The starting design is a 71-residue minibinder against the bacterial transcription repressor NadR.

Target: MNTQQRRNKILELLKSCKEPMSGSELAKIFNVTRQVIVQDIAILRAAGNNIIATAQGYMVQGTMLPYTKQIAVRHDADLTREELLTFVECGCKVIDVIVEHPIYGELRGMLMLSTSEDVENFLNAVKEHRASLLSQLTDGVHIHTIEAINLDCINKAEKLLKEKGMLLE

Starting binder: GNNDANLRFSAILYPSRDDDTGDLILDIEVTVRRDGRQVVEPGEIALKDATVETIELALGINQERAIEALN

Predicted structure:
Amino acid sequence: MNTQQRRNKILELLKSCKEPMSGSELAKIFNVTRQVIVQDIAILRAAGNNIIATAQGYMVQGTMLPYTKQIAVRHDADLTREELLTFVECGCKVIDVIVEHPIYGELRGMLMLSTSEDVENFLNAVKEHRASLLSQLTDGVHIHTIEAINLDCINKAEKLLKEKGMLLE
Amino acid sequence: GNNDANLRFSAILYPSRDDDTGDLILDIEVTVRRDGRQVVEPGEIALKDATVETIELALGINQERAIEALN
Repeated sequence: MNTQQRRNKILELLKSCKEPMSGSELAKIFNVTRQVIVQDIAILRAAGNNIIATAQGYMVQGTMLPYTKQIAVRHDADLTREELLTFVECGCKVIDVIVEHPIYGELRGMLMLSTSEDVENFLNAVKEHRASLLSQLTDGVHIHTIEAINLDCINKAEKLLKEKGMLLE
Repeated sequence: GNNDANLRFSAILYPSRDDDTGDLILDIEVTVRRDGRQVVEPGEIALKDATVETIELALGINQERAIEALN
């Protein structure tokens, strides 16, 4: 089995399985090292597959919403709650945060926030552990990948962000 | 050298848990690409240590490892 065939079968397996699969399980199934599996997953993710890592293993994000857009914003860190709540209250799922670092390149932080509770849990974890937001690496400029069930959700969120002075056009 | 030509850097960062301790960690996957080839170098930091300074340090270390493996 060549590398491309293996990657295709990994993706098929993750799509058909409802439970996460660990790197060790995948390594055993395909008779490769765990490190080969990690690289395969990274390549599949770079190709546009919504593979997430959890404590129990890898899985494909179960529901991809039909509309997606990357939205650029700039704001101070203390406005992060307001921004994220704007997206989710409009019916948008916040997939990630992307920043362009002048030295380290494109940095993508996975978020997967669908609800106000998800937003609050994320912000509480950041505060409790005194972690930094990726946008702080780039003076508050960042991009979010947004998913929604229709374009109206995205358009509403953009309109509100523009009114709040956060949207970069 | 080849360390200056067409190097492209990226990384994905996502929360996870340490299998042994259960502590929250930040998994880091650094990708370095050159001339159609790429290497992914995994790394991690404890979430309690995930400041701007430590994230940049981890990115640099894993980027150097990926470049070495690409050569």

All structures and binding effects here are computed, not measured, and may be mistaken. Residues are the binder's unless marked as the target's.

The binder's first strand pairs with the backbone of target Glu106, Arg108 and Met110. Its second and third strands meet a target helix, where Glu29 forms a salt bridge with target Arg45. Its first helix rests against target Tyr104, Leu107 and Leu137, and the preceding loop hydrogen-bonds to target Ser132.

## Mutant 1

Ile12→Leu, Pro42→Val and Lys48→Ser increase predicted affinity. On the first strand, Leu12 reaches target Arg45 and Arg108 as well as Met110, which isoleucine already touches. On the third, Val42 adds target Gln39 to its contact with target Val38. Loop position 48 stays peripheral, so broader packing is the likely benefit. This mutant becomes the baseline.

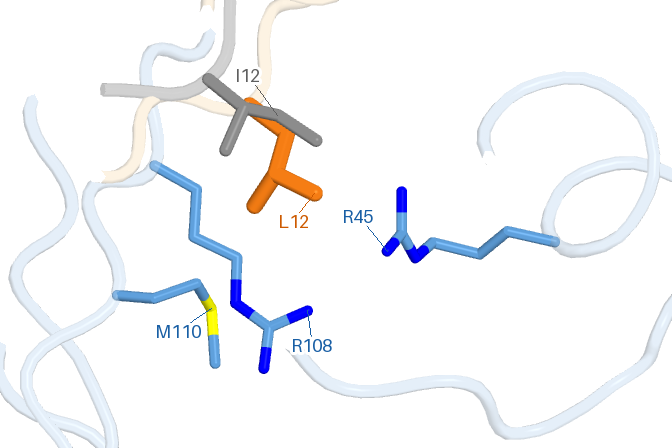
Ile12→Leu beside target Arg45, Arg108 and Met110, with the old side chain gray, the new one orange and target residues blue. The close-ups each come from a single predicted structure, whose polar contacts are dashed; the text follows the consensus of the predictions, so the two can differ.

## Mutant 2

With Ser10→Asn, Ala11→Phe, Asp20→Glu and Val42→Asn, the design is expected to be a weaker binder. Phe11 gains packing against target Tyr104 and Leu107, but positions 9 to 11 let go of target Glu106, suggesting that the ring disturbs strand pairing. Loop position 20 also loses its salt bridge to target Lys28.

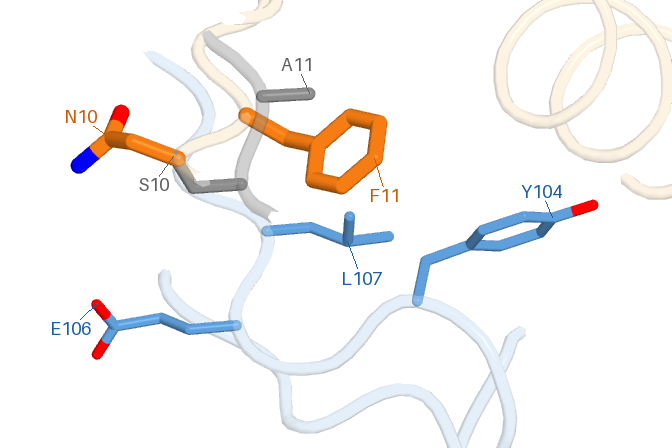
Ala11→Phe and Ser10→Asn near target Tyr104, Glu106 and Leu107.

## Mutant 3

Phe9→Tyr, Pro15→Met and Val52→Asp are together predicted to be helpful. Met15 extends from the first strand to target Phe122, which proline does not reach. In the helix, Asp52 gives up target Gln136 but adds a side-chain hydrogen bond to target Ser132. Tyr9 keeps the existing backbone bond. Either new contact could explain the gain, and all three substitutions join the baseline.

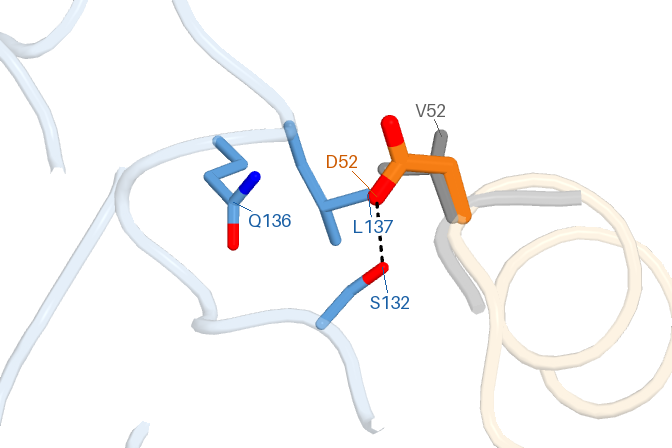
Val52→Asp with target Ser132, Gln136 and Leu137.

## Mutant 4

Leu12→Ile, Glu56→Lys and Leu59→Glu are computed to be highly unfavorable, leaving no reliable binding arrangement. The starting design accommodates Ile12, so suspicion falls on the helix. Lysine replaces a hydrogen-bond partner of target His101, and glutamate puts charge where leucine covers target Tyr104 and Leu107.

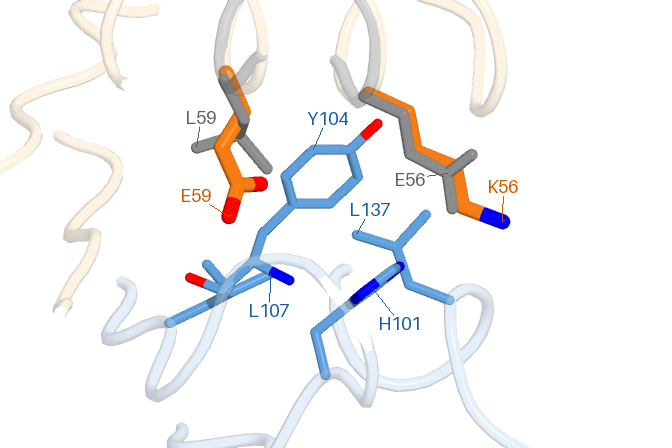
Glu56→Lys and Leu59→Glu overlaid on the baseline pose, near target His101, Tyr104 and Leu107.

## Mutant 5

After Ala50→Phe, Leu59→Ile and Gln63→Arg, predicted affinity decreases sharply. Phe50 adds loop packing against target Ala131, Ile59 keeps leucine's partners, and Arg63 bonds to the backbone of target Ile103. Losses elsewhere may outweigh these gains: Leu13 leaves target Leu134, and Asp52 loses its backbone bond to target Ser132.

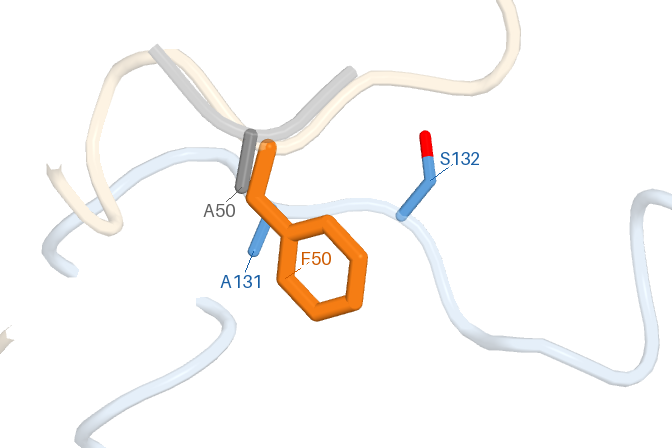
Ala50→Phe beside target Ala131 and Ser132.

## Mutant 6

Glu41→Leu, Thr51→Phe and Asp52→Ala are predicted to be very harmful, and the binder cannot be placed with confidence. Positions 41 and 51 only graze the target in the baseline. Removing the Asp52 side-chain bond to target Ser132 may contribute, but earlier designs dock with valine there, so the bulky Phe51 is also suspect.

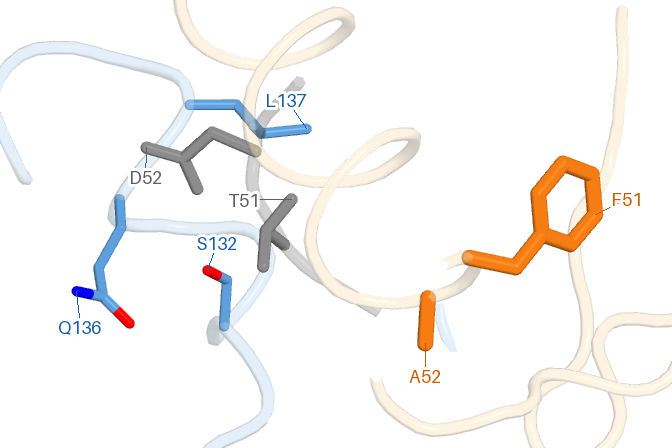
Asp52→Ala and Thr51→Phe overlaid on the baseline pose, near target Ser132, Gln136 and Leu137.

## Mutant 7

The mutant carrying Leu13→Phe, Leu59→Ile and Gln63→Arg is expected to be a much weaker binder. Phe13 keeps the strand pairing but trades target Leu134 for Leu107, which Ile59 no longer touches. Asp27 loses its salt bridge to target Arg34. Mutant 5 shares both helix substitutions, which implicates that pair without separating them.

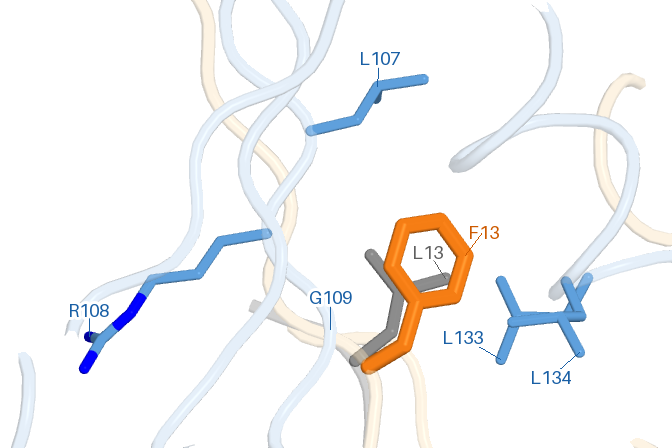
Leu13→Phe among target Leu107, Arg108 and Leu134.

## Mutant 8

Ile25→Val, Val30→Thr, Val40→Pro and Gln63→Ala are computed to be favorable. On the third strand, Pro40 retains a backbone bond to target Gln39 and settles against target Ala42, Ile43 and Ala46. In the helix, Ala63 rests on target Tyr104, which glutamine only brushes. Val25 draws back from target Arg34 and Thr30 makes no lasting contact, so the compact nonpolar fits at 40 and 63 are the likelier cause. All four substitutions enter the baseline.

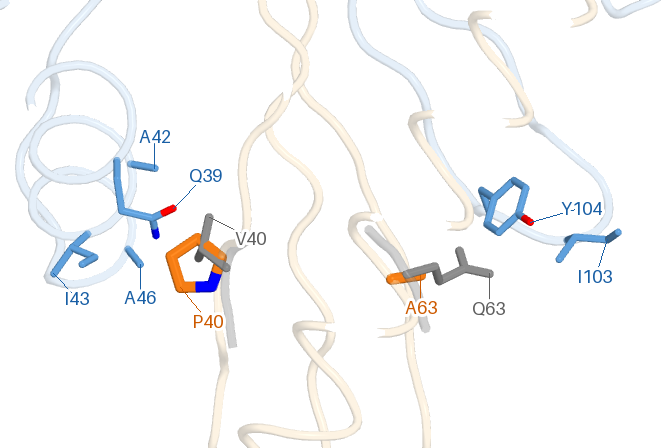
Val40→Pro and Gln63→Ala with target Ala42, Ile43, Ala46 and Tyr104.

## Mutant 9

Leu12→Gln, Glu29→Trp, Glu41→Asp and Glu56→Asp greatly decrease predicted affinity. Trp29 spreads from the second strand across the target helix but sacrifices the salt bridge to target Arg45. Gln12 hydrogen-bonds to that arginine while losing leucine's packing, and Asp56 still bonds to target His101. The new contacts apparently cannot replace the old.

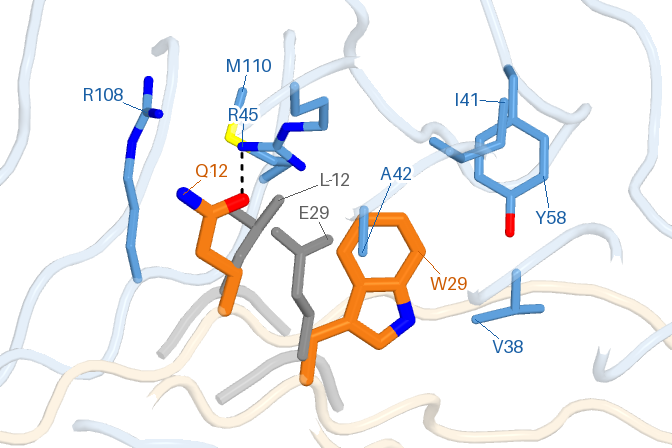
Glu29→Trp and Leu12→Gln near target Val38, Arg45, Tyr58 and Met110.

## Mutant 10

Combining Leu24→Met, Glu41→Ile, Ala50→Val and Glu56→Tyr is predicted to be harmful. Tyr56 lies against target His101, Tyr104 and Leu137 but lacks glutamate's hydrogen bond to the histidine. Met24 leaves target His129, and positions 50 and 52 lose their backbone bonds to target Ser132. Extra packing seems a poor exchange for these polar anchors.

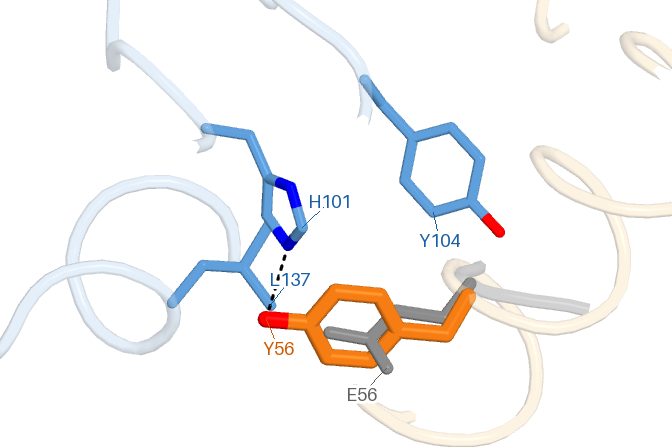
Glu56→Tyr with target His101, Tyr104 and Leu137.

## Mutant 11

Val25→His, Glu29→Ile and Glu41→Ser yield what is expected to be a weaker binder. None of these new strand residues holds a steady contact with the target. The clearest loss is at 29, where uncharged isoleucine gives up both the salt bridge to target Arg45 and the packing against target Ala42.

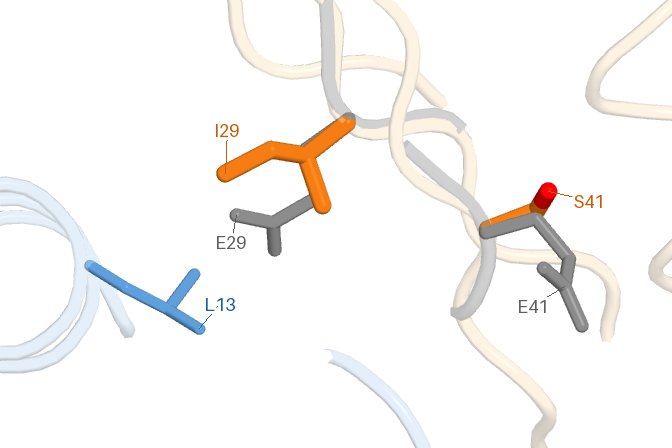
Glu29→Ile and Glu41→Ser, with the baseline binder overlaid on the new pose and target Leu13 drawn.

## Mutant 12

With Met15→Leu, Asp19→Pro and Leu47→Phe, predicted affinity decreases steeply. Leu15 misses target Phe122, and Phe47 loses the loop's hold on target His129 and Ala131. In another loop, Pro19 has neither a carboxylate nor a backbone NH, which probably explains why the hydrogen bonds to target Ser22 and Ser24 disappear.

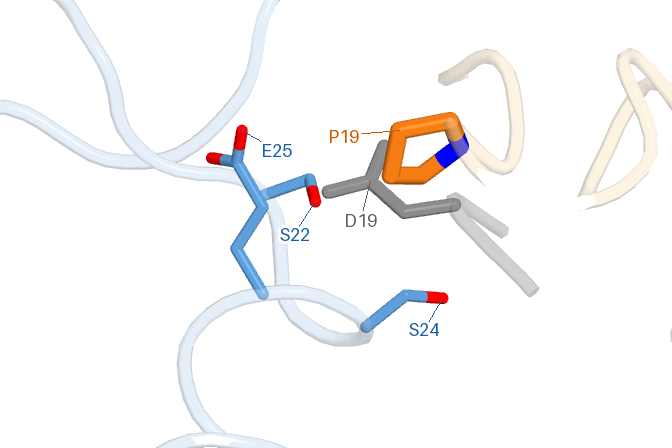
Asp19→Pro beside target Ser22, Ser24 and Glu25.

## Mutant 13

The set Ala11→Asp, Glu29→Leu, Glu41→Asp and Ala50→Gly is computed to be strongly unfavorable. No trustworthy complex emerges, so explanations rest on the baseline. Asp11 would bring negative charge near target Glu106, Leu29 cannot form a salt bridge with target Arg45, and Gly50 may loosen the loop at target Ser132.

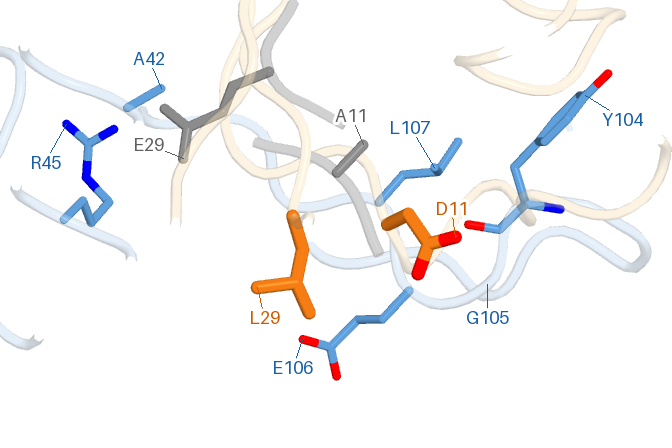
Glu29→Leu and Ala11→Asp overlaid on the baseline pose, near target Arg45, Glu106 and Leu107.

## Mutant 14

Leu13→Ala, Met15→Val and Asp19→Asn are predicted to be markedly harmful. Asn19 preserves aspartate's contacts, and Ala13 keeps its backbone bonds. However, the shorter side chains at 13 and 15 abandon target Leu107, Leu134 and Phe122, suggesting that strand pairing needs hydrophobic packing alongside it.

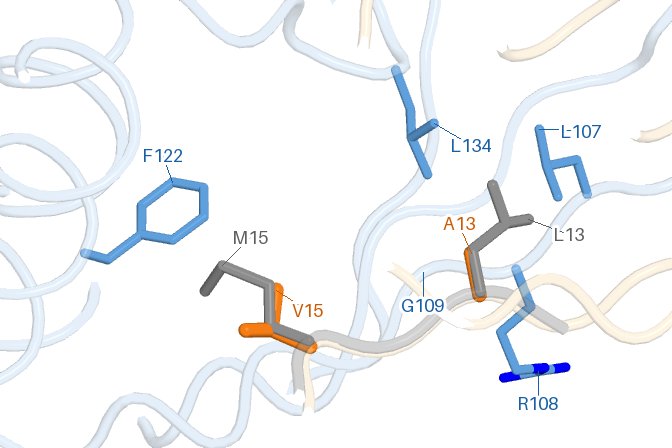
Leu13→Ala and Met15→Val with target Leu107, Phe122 and Leu134.

## Mutant 15

Tyr9→Asp, Pro40→His and Ser48→Leu bring a large decrease in predicted affinity, and the binder's placement becomes uncertain. Asp9 removes the ring that meets target Tyr104, and histidine may be too large for proline's site by target Ala42 and Ala46. The effect of Leu48, near target His129, is unclear.

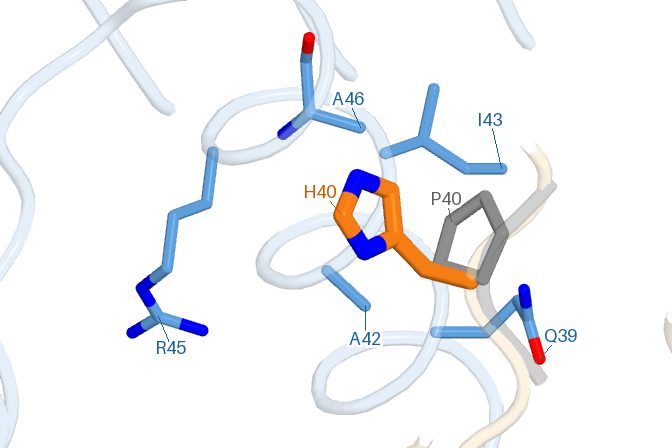
Pro40→His overlaid on the baseline pose, near target Ala42, Ile43 and Ala46.

## Mutant 16

Given Tyr9→Phe, Leu12→Gln and Glu41→Asp, the design is expected to be a far weaker binder. Phe9 still meets target Tyr104, whereas Gln12 forfeits the packing against target Arg45, Arg108 and Met110. That loss is a plausible cause, although Asp41 accompanies Gln12 both here and in mutant 9.

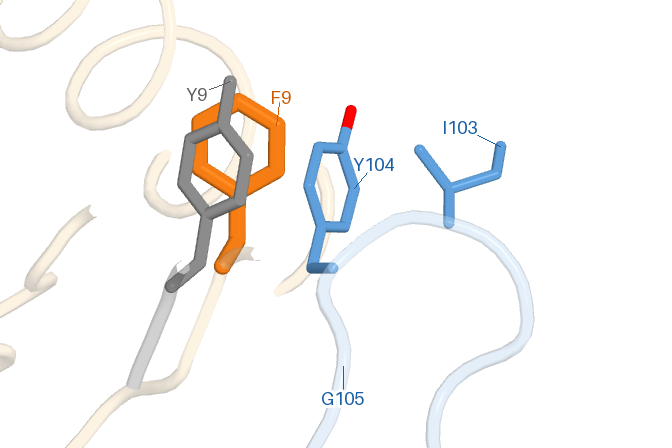
Tyr9→Phe beside target Ile103, Tyr104 and Gly105.

## The resulting design

Mutant 8 is the best overall, with a confidently modelled interface and much higher predicted affinity than the start. It carries Phe9→Tyr, Ile12→Leu, Pro15→Met, Ile25→Val, Val30→Thr, Val40→Pro, Pro42→Val, Lys48→Ser, Val52→Asp and Gln63→Ala.

Final binder: GNNDANLRYSALLYMSRDDDTGDLVLDIETTVRRDGRQVPEVGEIALSDATDETIELALGINAERAIEALN

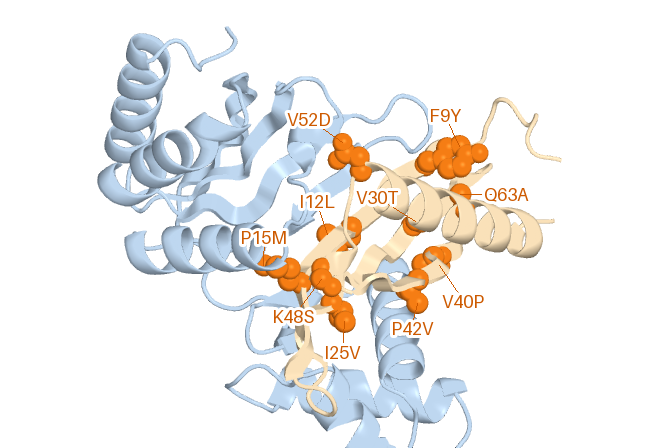
The final complex, with the target pale blue, the binder pale orange and side chains that differ from the start as orange spheres.

Because substitutions always come in groups, preferences at single positions are inferences. The predictions favor a strand paired with target residues 106 to 110, with a small Ala11, leucines at 12 and 13, and a long, flexible Met15 reaching target Phe122. Along the target helix, they favor an acidic Glu29 for target Arg45 and compact nonpolar residues at 40 and 42. Around target Tyr104, they favor an aromatic ring at 9, leucine at 59 and alanine at 63.

They also favor keeping the hydrogen bonds from Asp19 to target Ser22 and Ser24, from Ala50 and Asp52 to target Ser132, and from Glu56 to target His101. They disfavor charge at 9, 11 or 59, polar or shortened replacements for the first strand's hydrophobic side chains, and bulky rings that gain surface at the cost of a salt bridge or backbone pairing.